Q: The target is a Tat pathway signal protein from Hyphomicrobiales.

Target sequence: MAGKSGLASALAAAVMLSAPVMSANAAPEASVDIELNRLEQNGEACRMTFVTRNGLSADLESSGFEMVVFDAKGLVKMMTVFDFGALPAGKTVVRRFDLPDTGCESVSRILVNGAARCKGAGIEAADCAKALKTKNLTDAEFGS

Starting binder: NELLELIRKGEDDEEAYQEYKKKARKAQKENPDGSFINKFYKELKEKYGSLGLMFMLFYEDED

Backbone model:
């Protein structure tokens, strides 16, 4: 009586479909925007106009960037911290500085070498340099 | 020279740095033609050399 070859190949593959959880609240891109807007001769000083915006999520209670100014031959003329002061979150402010003993036409480049001051509630020291974005409307080179 | 002493002390003393800023901003406001900045830069270099303290302060709005 009855030999049976059982064909029981029921492989129940439990396919665990992991649906991607796409519940990310996309925050606006955080950036500290610094635009070199104008160089204007003011007596023996070169006046620099910066248009700045703190695009971080918190006020900067203190901000400052070390900048390197190069002469027409590409040699370093000056390297110092520019104190931009308090920069309220989301605000655009204009900061003007007078480079002493400097003809504007002698300035070939301004380099943002780093952030020397970067303080605010929930702000880490590295945040200002890390979030930095530059723009240039002048004939000098400007950037980081 | 009080301002030169304040900027030097301000390297390690935030209160001194804030006092330096207050006095320097007043001088800049009173001398918008850049004459203060040029004079101060020369004095700073003479007293502390080219390797000394250098901080640039922005001009405040007058509104």
């Amino acid at each position: 009586m009855a030999g049976k070859s059982g064909l029981a190949s029921a492989l129940a593959a439990a396919v665990m479909l992991s649906a991607p959880v796409m519940s990310a609240n996309a925050a606006p891109e955080a950036s500290v925007d610094i635009e070199l807007n104008r160089l204007e001769q003011n007596g023996e000083a070169c006046r620099m106009t910066f248009v700045t915006r703190n695009g971080l999520s918190a006020d900067l209670e203190s901000s400052g960037f070390e900048m390197v100014v190069f002469d027409a031959k590409g040699l370093v003329k000056m390297m110092t911290v520019f104190d931009f002061g308090a920069l309220p979150a989301g605000k655009t402010v204009v900061r003007r500085f007078d480079l002493p003993d400097t003809g504007c036409e002698s300035v070939s480049r301004i380099l943002v070498n780093g952030a020397a001051r970067c303080k605010g509630a929930g702000i880490e020291a590295a945040d200002c340099a890390k979030a930095l974005k530059t723009k240039n409307l002048t004939d000098a080179e400007f950037g980081s | 020279n009080e301002l030169l002493e304040l900027i030097r002390k301000g390297e390690d003393d935030e209160e001194a740095y804030q006092e330096y800023k207050k006095k320097a901003r007043k001088a800049q406001k009173e001398n918008p033609d850049g004459s203060f900045i040029n004079k101060f830069y020369k004095e700073l270099k003479e007293k502390y050399g080219s390797l000394g303290l250098m901080f640039m302060l922005f001009y405040e709005d007058e509104d």

A: All structures and binding changes here are computed, not observed.

Q: Is the variant with binder substitutions S50P, M56A and E60D predicted to bind less or more avidly than the start?

A: More avidly, so it becomes the working design. Loop residue Glu60 had no steady contact, whereas Asp60 forms salt bridges with the target's Arg47 and Arg96 and pairs backbones with Arg96. The shorter acid may fit these arginines better, though the substitutions are not separated. Positions 50 and 56 make little contact before or after.

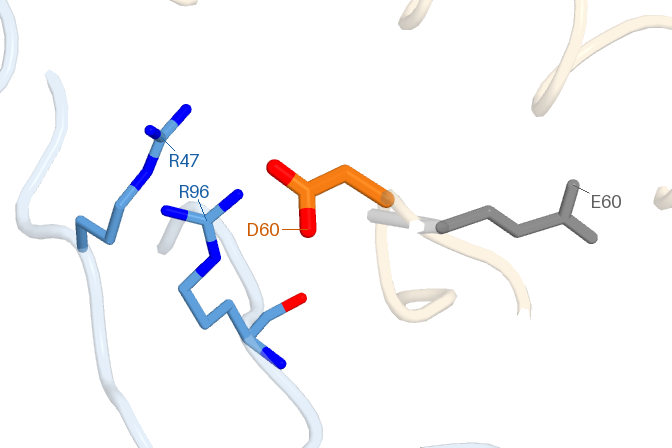
E60D beside the target's Arg47 and Arg96, with the old side chain gray, the new one orange and target residues blue. These views use one predicted model apiece and draw its polar contacts as dashes; some don't hold up in repeat predictions, and the text doesn't count them.

Q: Do E14Y, N38M and L57E improve predicted binding?

A: No, they make it far worse, and no reliable complex emerges. Glu14 had a salt bridge to the target's Arg117, Asn38 hydrogen-bonded to its Asp101 backbone, and Leu57 lay against its Thr80, Phe82 and Leu99. Removing polar partners while putting charge on a largely hydrophobic patch could each hurt.

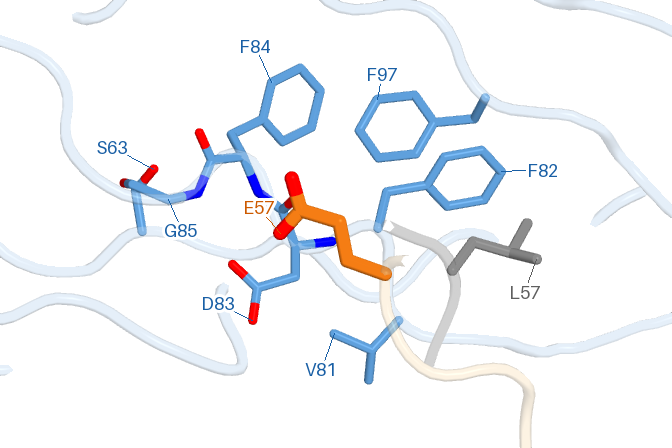
L57E, overlaid on the earlier pose, near the target's Val81, Phe82 and Asp83.

Q: Which predicted label suits E14V, K45L and F58Y: beneficial, detrimental or neutral?

A: Strongly detrimental, with no trustworthy pose. Hydrophobic side chains cannot keep the salt bridges from Glu14 to the target's Arg117 and from Lys45 to its Asp101. Tyr58 also adds a hydroxyl to a ring that rested on the target's Asp83.

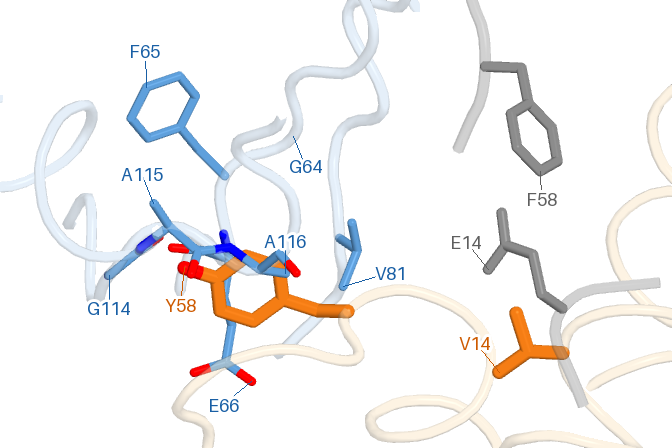
F58Y and E14V, overlaid on the earlier pose, with the target's Phe65, Glu66 and Val81.

Q: How do K45D and Y59L affect computed binding strength?

A: It falls sharply, and the binder cannot be placed with confidence. Asp45 puts an acid where lysine paired with the target's Asp101, probably causing repulsion. Leu59 removes a ring that lay against the target's Phe84, Arg95 and Phe97.

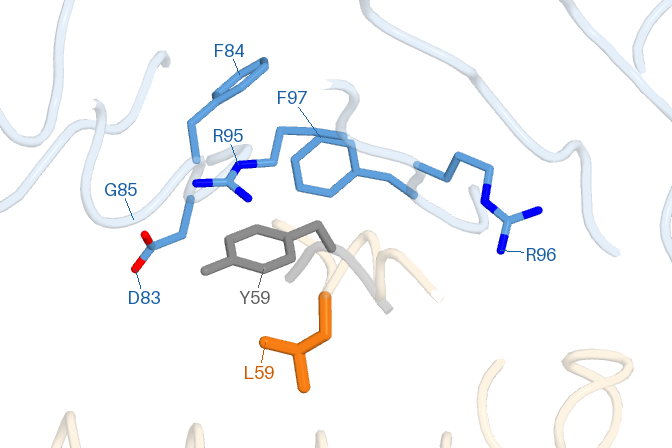
Y59L, overlaid on the earlier pose, near the target's Phe84, Arg95 and Phe97.

Q: With P32R, N38Y and D61E, is binding expected to be less or more avid than the working design's?

A: Much less avid. Arg32 loses proline's backbone hydrogen bond to the target's Asn42. Tyr38 reaches the target's Ala45, Asp98 and Pro100 but gives up the bond to Asp101, and the binder's residues 54, 55 and 57 lose some packing. The new contacts apparently do not compensate. Position 61 stays unengaged.

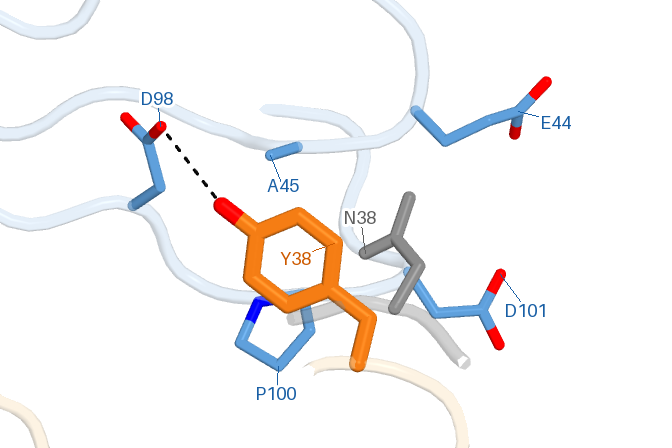
N38Y among the target's Ala45, Asp98, Pro100 and Asp101.

Q: Are Q18E, M54L and F55Q predicted to help?

A: No, they hurt badly, leaving no dependable pose. In the binder's strand, Phe55 covered the target's Met78, Thr80 and Pro100, a surface that polar glutamine probably suits poorly. Met54 touched the target's Glu66 and Val81, while Gln18 only grazed its Arg117.

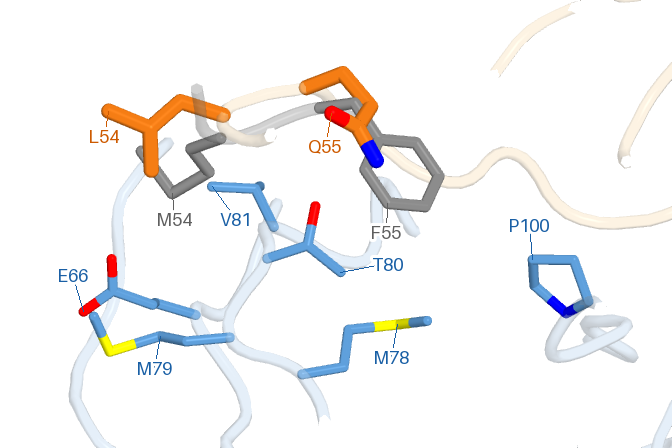
F55Q and M54L with the target's Glu66, Met78, Val81 and Pro100.

Q: How would the predictions label Y41F with M54L?

A: Strongly detrimental. Phe41 keeps tyrosine's contacts with the target's Met78 and Pro100. Leu54 trades the target's Val81 for Met79, and the binder's Phe55 leaves the target's Pro100. Branched leucine may unsettle the strand, but these modest changes do not fully explain the drop.

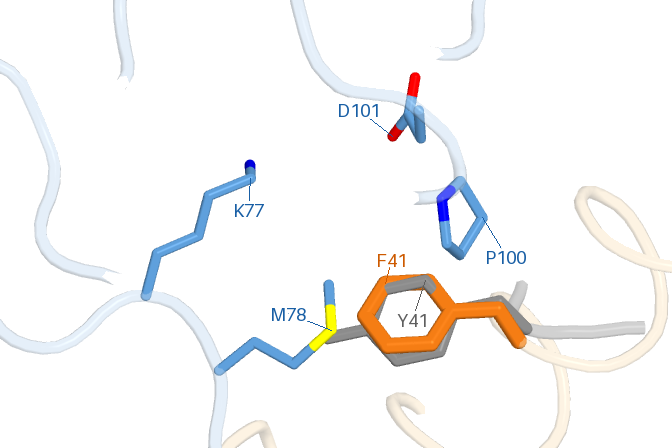
Y41F beside the target's Met78 and Pro100.

Q: What is the predicted impact of G34A and F58P?

A: Binding strength increases, and this becomes the working design. Phe58 rested on the target's Asp83, whereas Pro58 sits against its Arg95 and Phe97. The binder's Met54 takes over from Phe55 in pairing with the target's Val81 backbone, suggesting that the strand slides by a residue, perhaps helped by proline's rigidity. Ala34, like glycine, makes only faint contact.

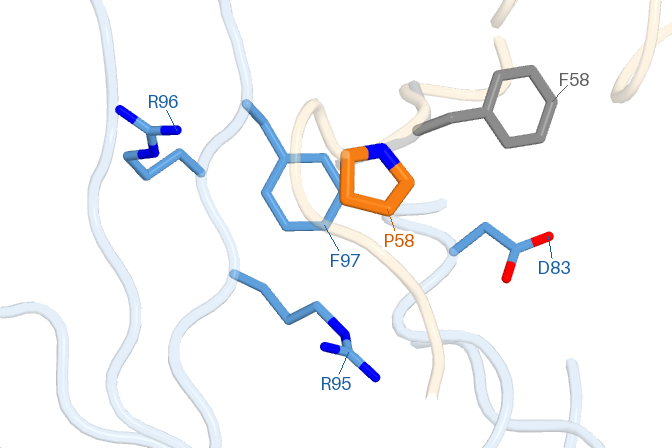
F58P with the target's Asp83, Arg95 and Phe97.

Q: Should A34L with L51E bind less or more avidly, by prediction?

A: Far less avidly, with no credible complex. Ala34 only brushed the target's Asn42, Ala45 and Asp98, and Leu51 its Val76, Lys77 and Met78. Leucine may crowd the first site and glutamate may suit the second's hydrophobic neighbors poorly, but such light contacts settle little.

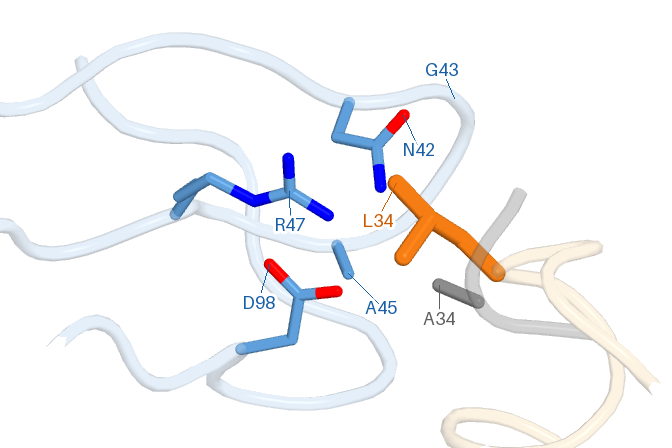
A34L, overlaid on the earlier pose, near the target's Asn42, Ala45 and Asp98.

Q: Do A34T, I37F and P58K improve modelled binding?

A: No, it becomes far worse and the binder shifts. Phe37 loosens isoleucine's hold on the target's Pro100, Lys58 loses its Phe97 and hardly reaches Arg95, and Thr34 has no steady contact. The binder's Pro32 and Asn38 lose their hydrogen bonds to the target. Lysine near an arginine may contribute, as may the extra bulk at 34 and 37.

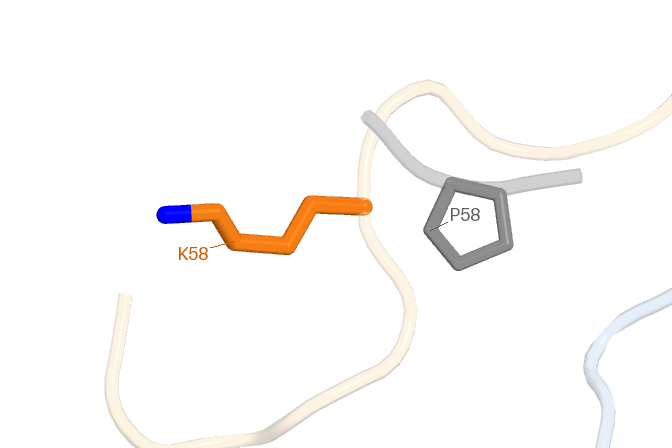
P58K, with the old binder overlaid on the new pose and no target residue close enough to draw.

Q: Are L53M, F55M and A56G computed to be beneficial, detrimental or neutral?

A: Strongly detrimental, without a convincing pose. Leu53 lay along the target's Met79, Thr80 and Val81, and Phe55 on Val81. Ala56 paired with the target's Val81 and Asp83 backbone and touched its Phe82. Glycine and the flexible methionines plausibly loosen this strand pairing.

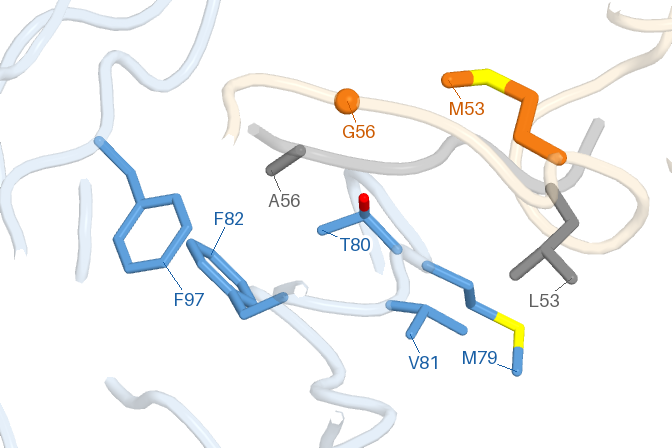
A56G and L53M, overlaid on the earlier pose, along the target's Met79 to Phe82.

Q: What happens to predicted binding strength with D12E, G52F and M54Y?

A: It increases, making this the working design. Tyr54 keeps methionine's backbone pairing with the target's Met79 and Val81 and its contact with Pro100, though not the bond to Thr80. The binder's Leu53 now also reaches the target's Glu66. Phe52 only skims the target's Met79, as glycine did, and position 12 stays unengaged. Tyrosine's preference for strands may help, but the contacts do not clearly explain the gain.

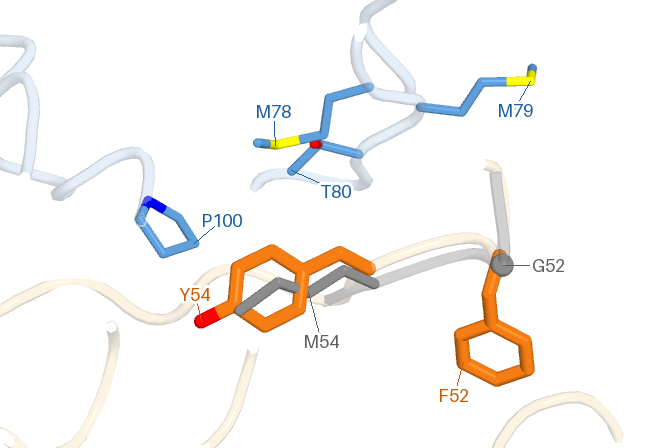
M54Y and G52F near the target's Met79, Thr80 and Pro100.

Q: Is a variant with P50T, F55V and A56H expected to bind less or more avidly?

A: Much less avidly. His56 keeps the backbone pairing and extends beyond the target's Phe82 to Thr80, Phe97, Leu99 and Pro100. However, Val55 hardly touches the target's Val81, Thr50 loses a faint contact with its Lys77, and the salt bridge from the binder's Lys45 disappears. Histidine may wedge into a space better suited to alanine, so more contact need not mean better fit.

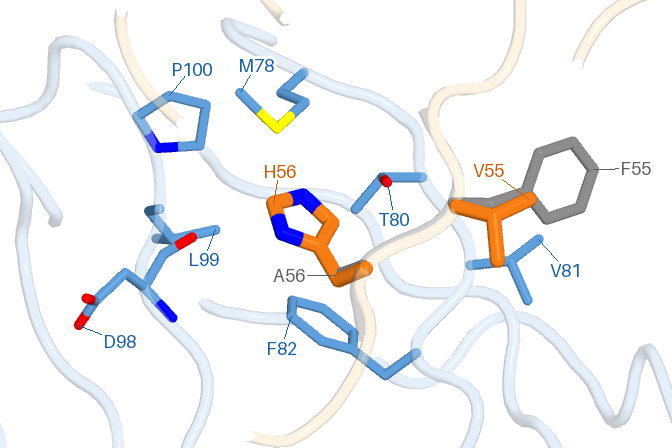
A56H and F55V with the target's Thr80, Val81, Phe82 and Leu99.

Q: Do L53F, Y54L and D60E improve binding in the prediction?

A: No, it is far worse, and the pose is uncertain. Phe53 adds bulk where leucine fitted against the target's Glu66 and Met79 to Val81. Leu54 removes the ring beside the target's Pro100, and Glu60 lengthens the acid paired with its Arg96. Any of these could disturb the fit.

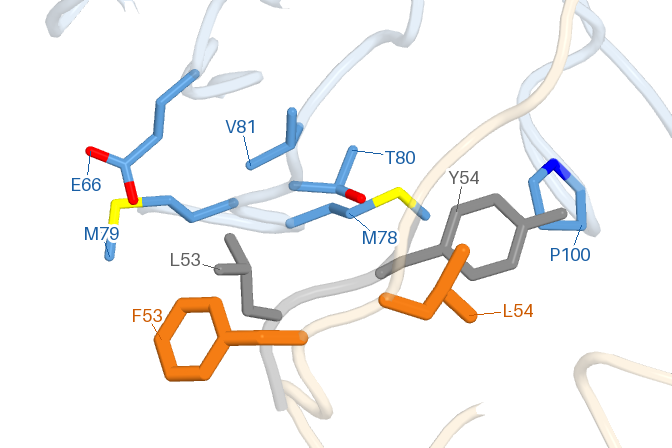
Y54L and L53F near the target's Glu66, Met79, Val81 and Pro100.

Q: Which predicted label fits N38F, L53F and D60E?

A: Strongly detrimental, again with no reliable pose. Keeping Tyr54 does not rescue L53F and D60E, which casts suspicion on that pair. However, Phe38 also cannot make asparagine's hydrogen bond to the target's Asp101 backbone, so the blame remains unassigned.

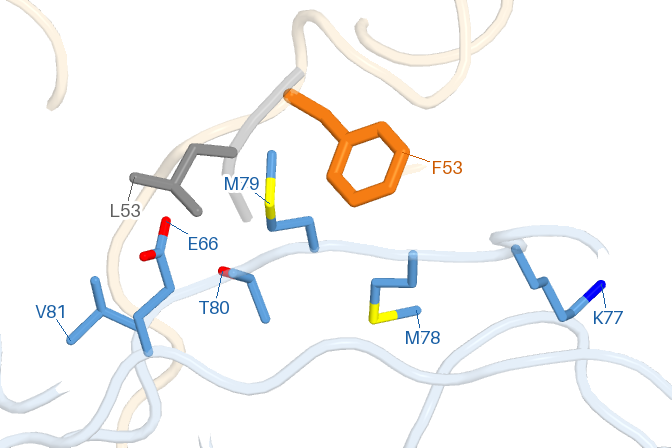
L53F beside the target's Glu66, Met79, Thr80 and Val81.

Q: How do L51Y and Y54I change computed binding strength?

A: It decreases greatly. Tyr51 loses leucine's contact with the target's Val76. Ile54 touches the target's Thr80 and still pairs with Val81, but loses Pro100 and the backbone pairing with Met79. This end of the binder's strand seems to fray. Isoleucine also favors strands, so that preference alone cannot be what position 54 needs.

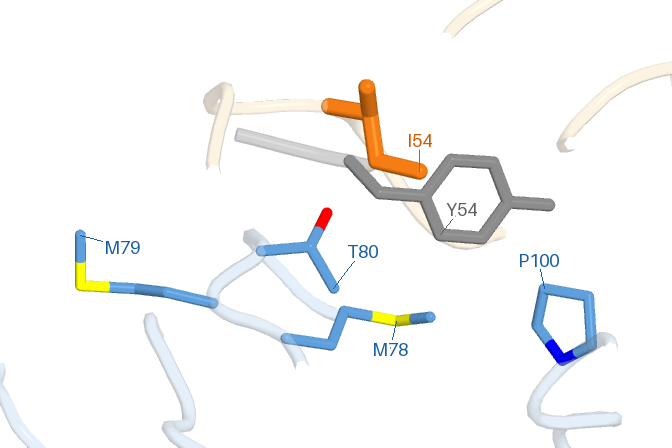
Y54I near the target's Met79, Thr80 and Pro100.

Q: Are I37M, Y54L and P58S predicted to make binding less or more avid?

A: Far less avid. Met37 only grazes the target's Asp98 and Pro100, where isoleucine sat snugly. Leu54 keeps Pro100 and gains a bond to the target's Thr80, but loses the Met79 pairing, as isoleucine did. Ser58 retains proline's contacts and adds a hydrogen bond to the target's Arg96 backbone, evidently not enough to compensate.

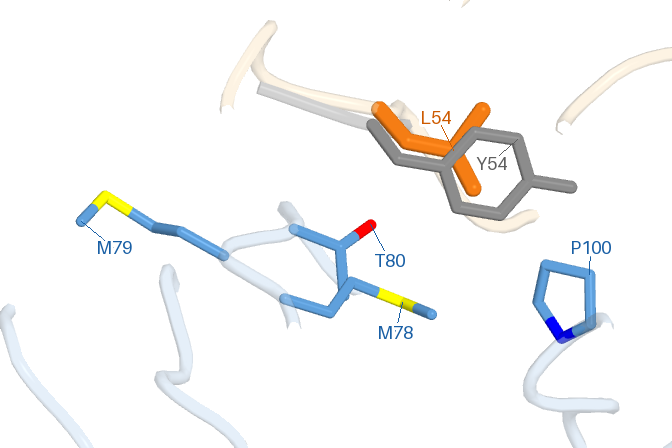
Y54L with the target's Met79, Thr80 and Pro100.

Q: Which design comes out best overall?

A: The one combining S50P, M56A and E60D, then G34A and F58P, then D12E, G52F and M54Y. It is predicted to bind far better than the start, with a confidently modelled interface.

Final binder: NELLELIRKGEEDEEAYQEYKKKARKAQKENPDASFINKFYKELKEKYGPLFLYFALPYDDED

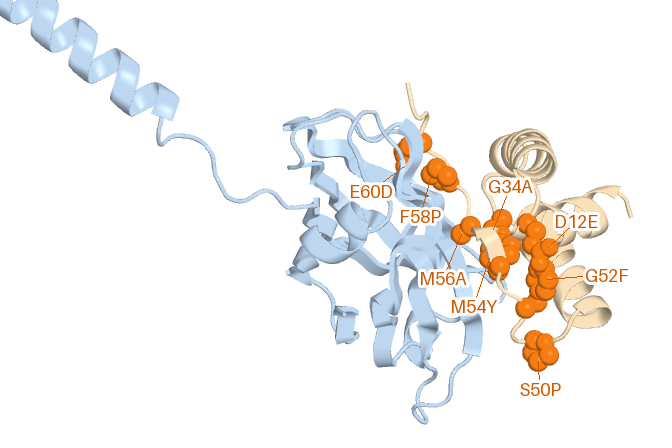
The final complex, with the target pale blue, the binder pale orange and side chains that differ from the start as orange spheres.

Q: What does this target want from a binder?

A: Every variant combines substitutions, so individual preferences are inferences. The predictions favor a binder strand paired with the target's Met79, Val81 and Asp83, carrying aromatic Tyr54 and Phe55 and small Ala56, with hydrophobic Leu51 and Leu53 just before it. After the strand, they favor compact Pro58 against the target's Arg95 and Phe97, aromatic Tyr59 at its Asp98, and short, acidic Asp60 at its Arg96.

From the binder's helices, Ile37 and Tyr41 cover the target's Pro100, while Asn38 and basic Lys45 hold its Asp101. The binder's Glu14 supplies an acid for the target's Arg117, and Tyr17 and Lys21 engage its Asp83. In a loop, the binder's Pro32 backbone bonds to the target's Asn42 and Arg47.

The predictions argue against removing those charge pairs, putting acids at binder positions 51 or 57, using leucine or isoleucine at 54, losing the ring at 55, or adding bulk at 34, 37, 38, 53 or 56.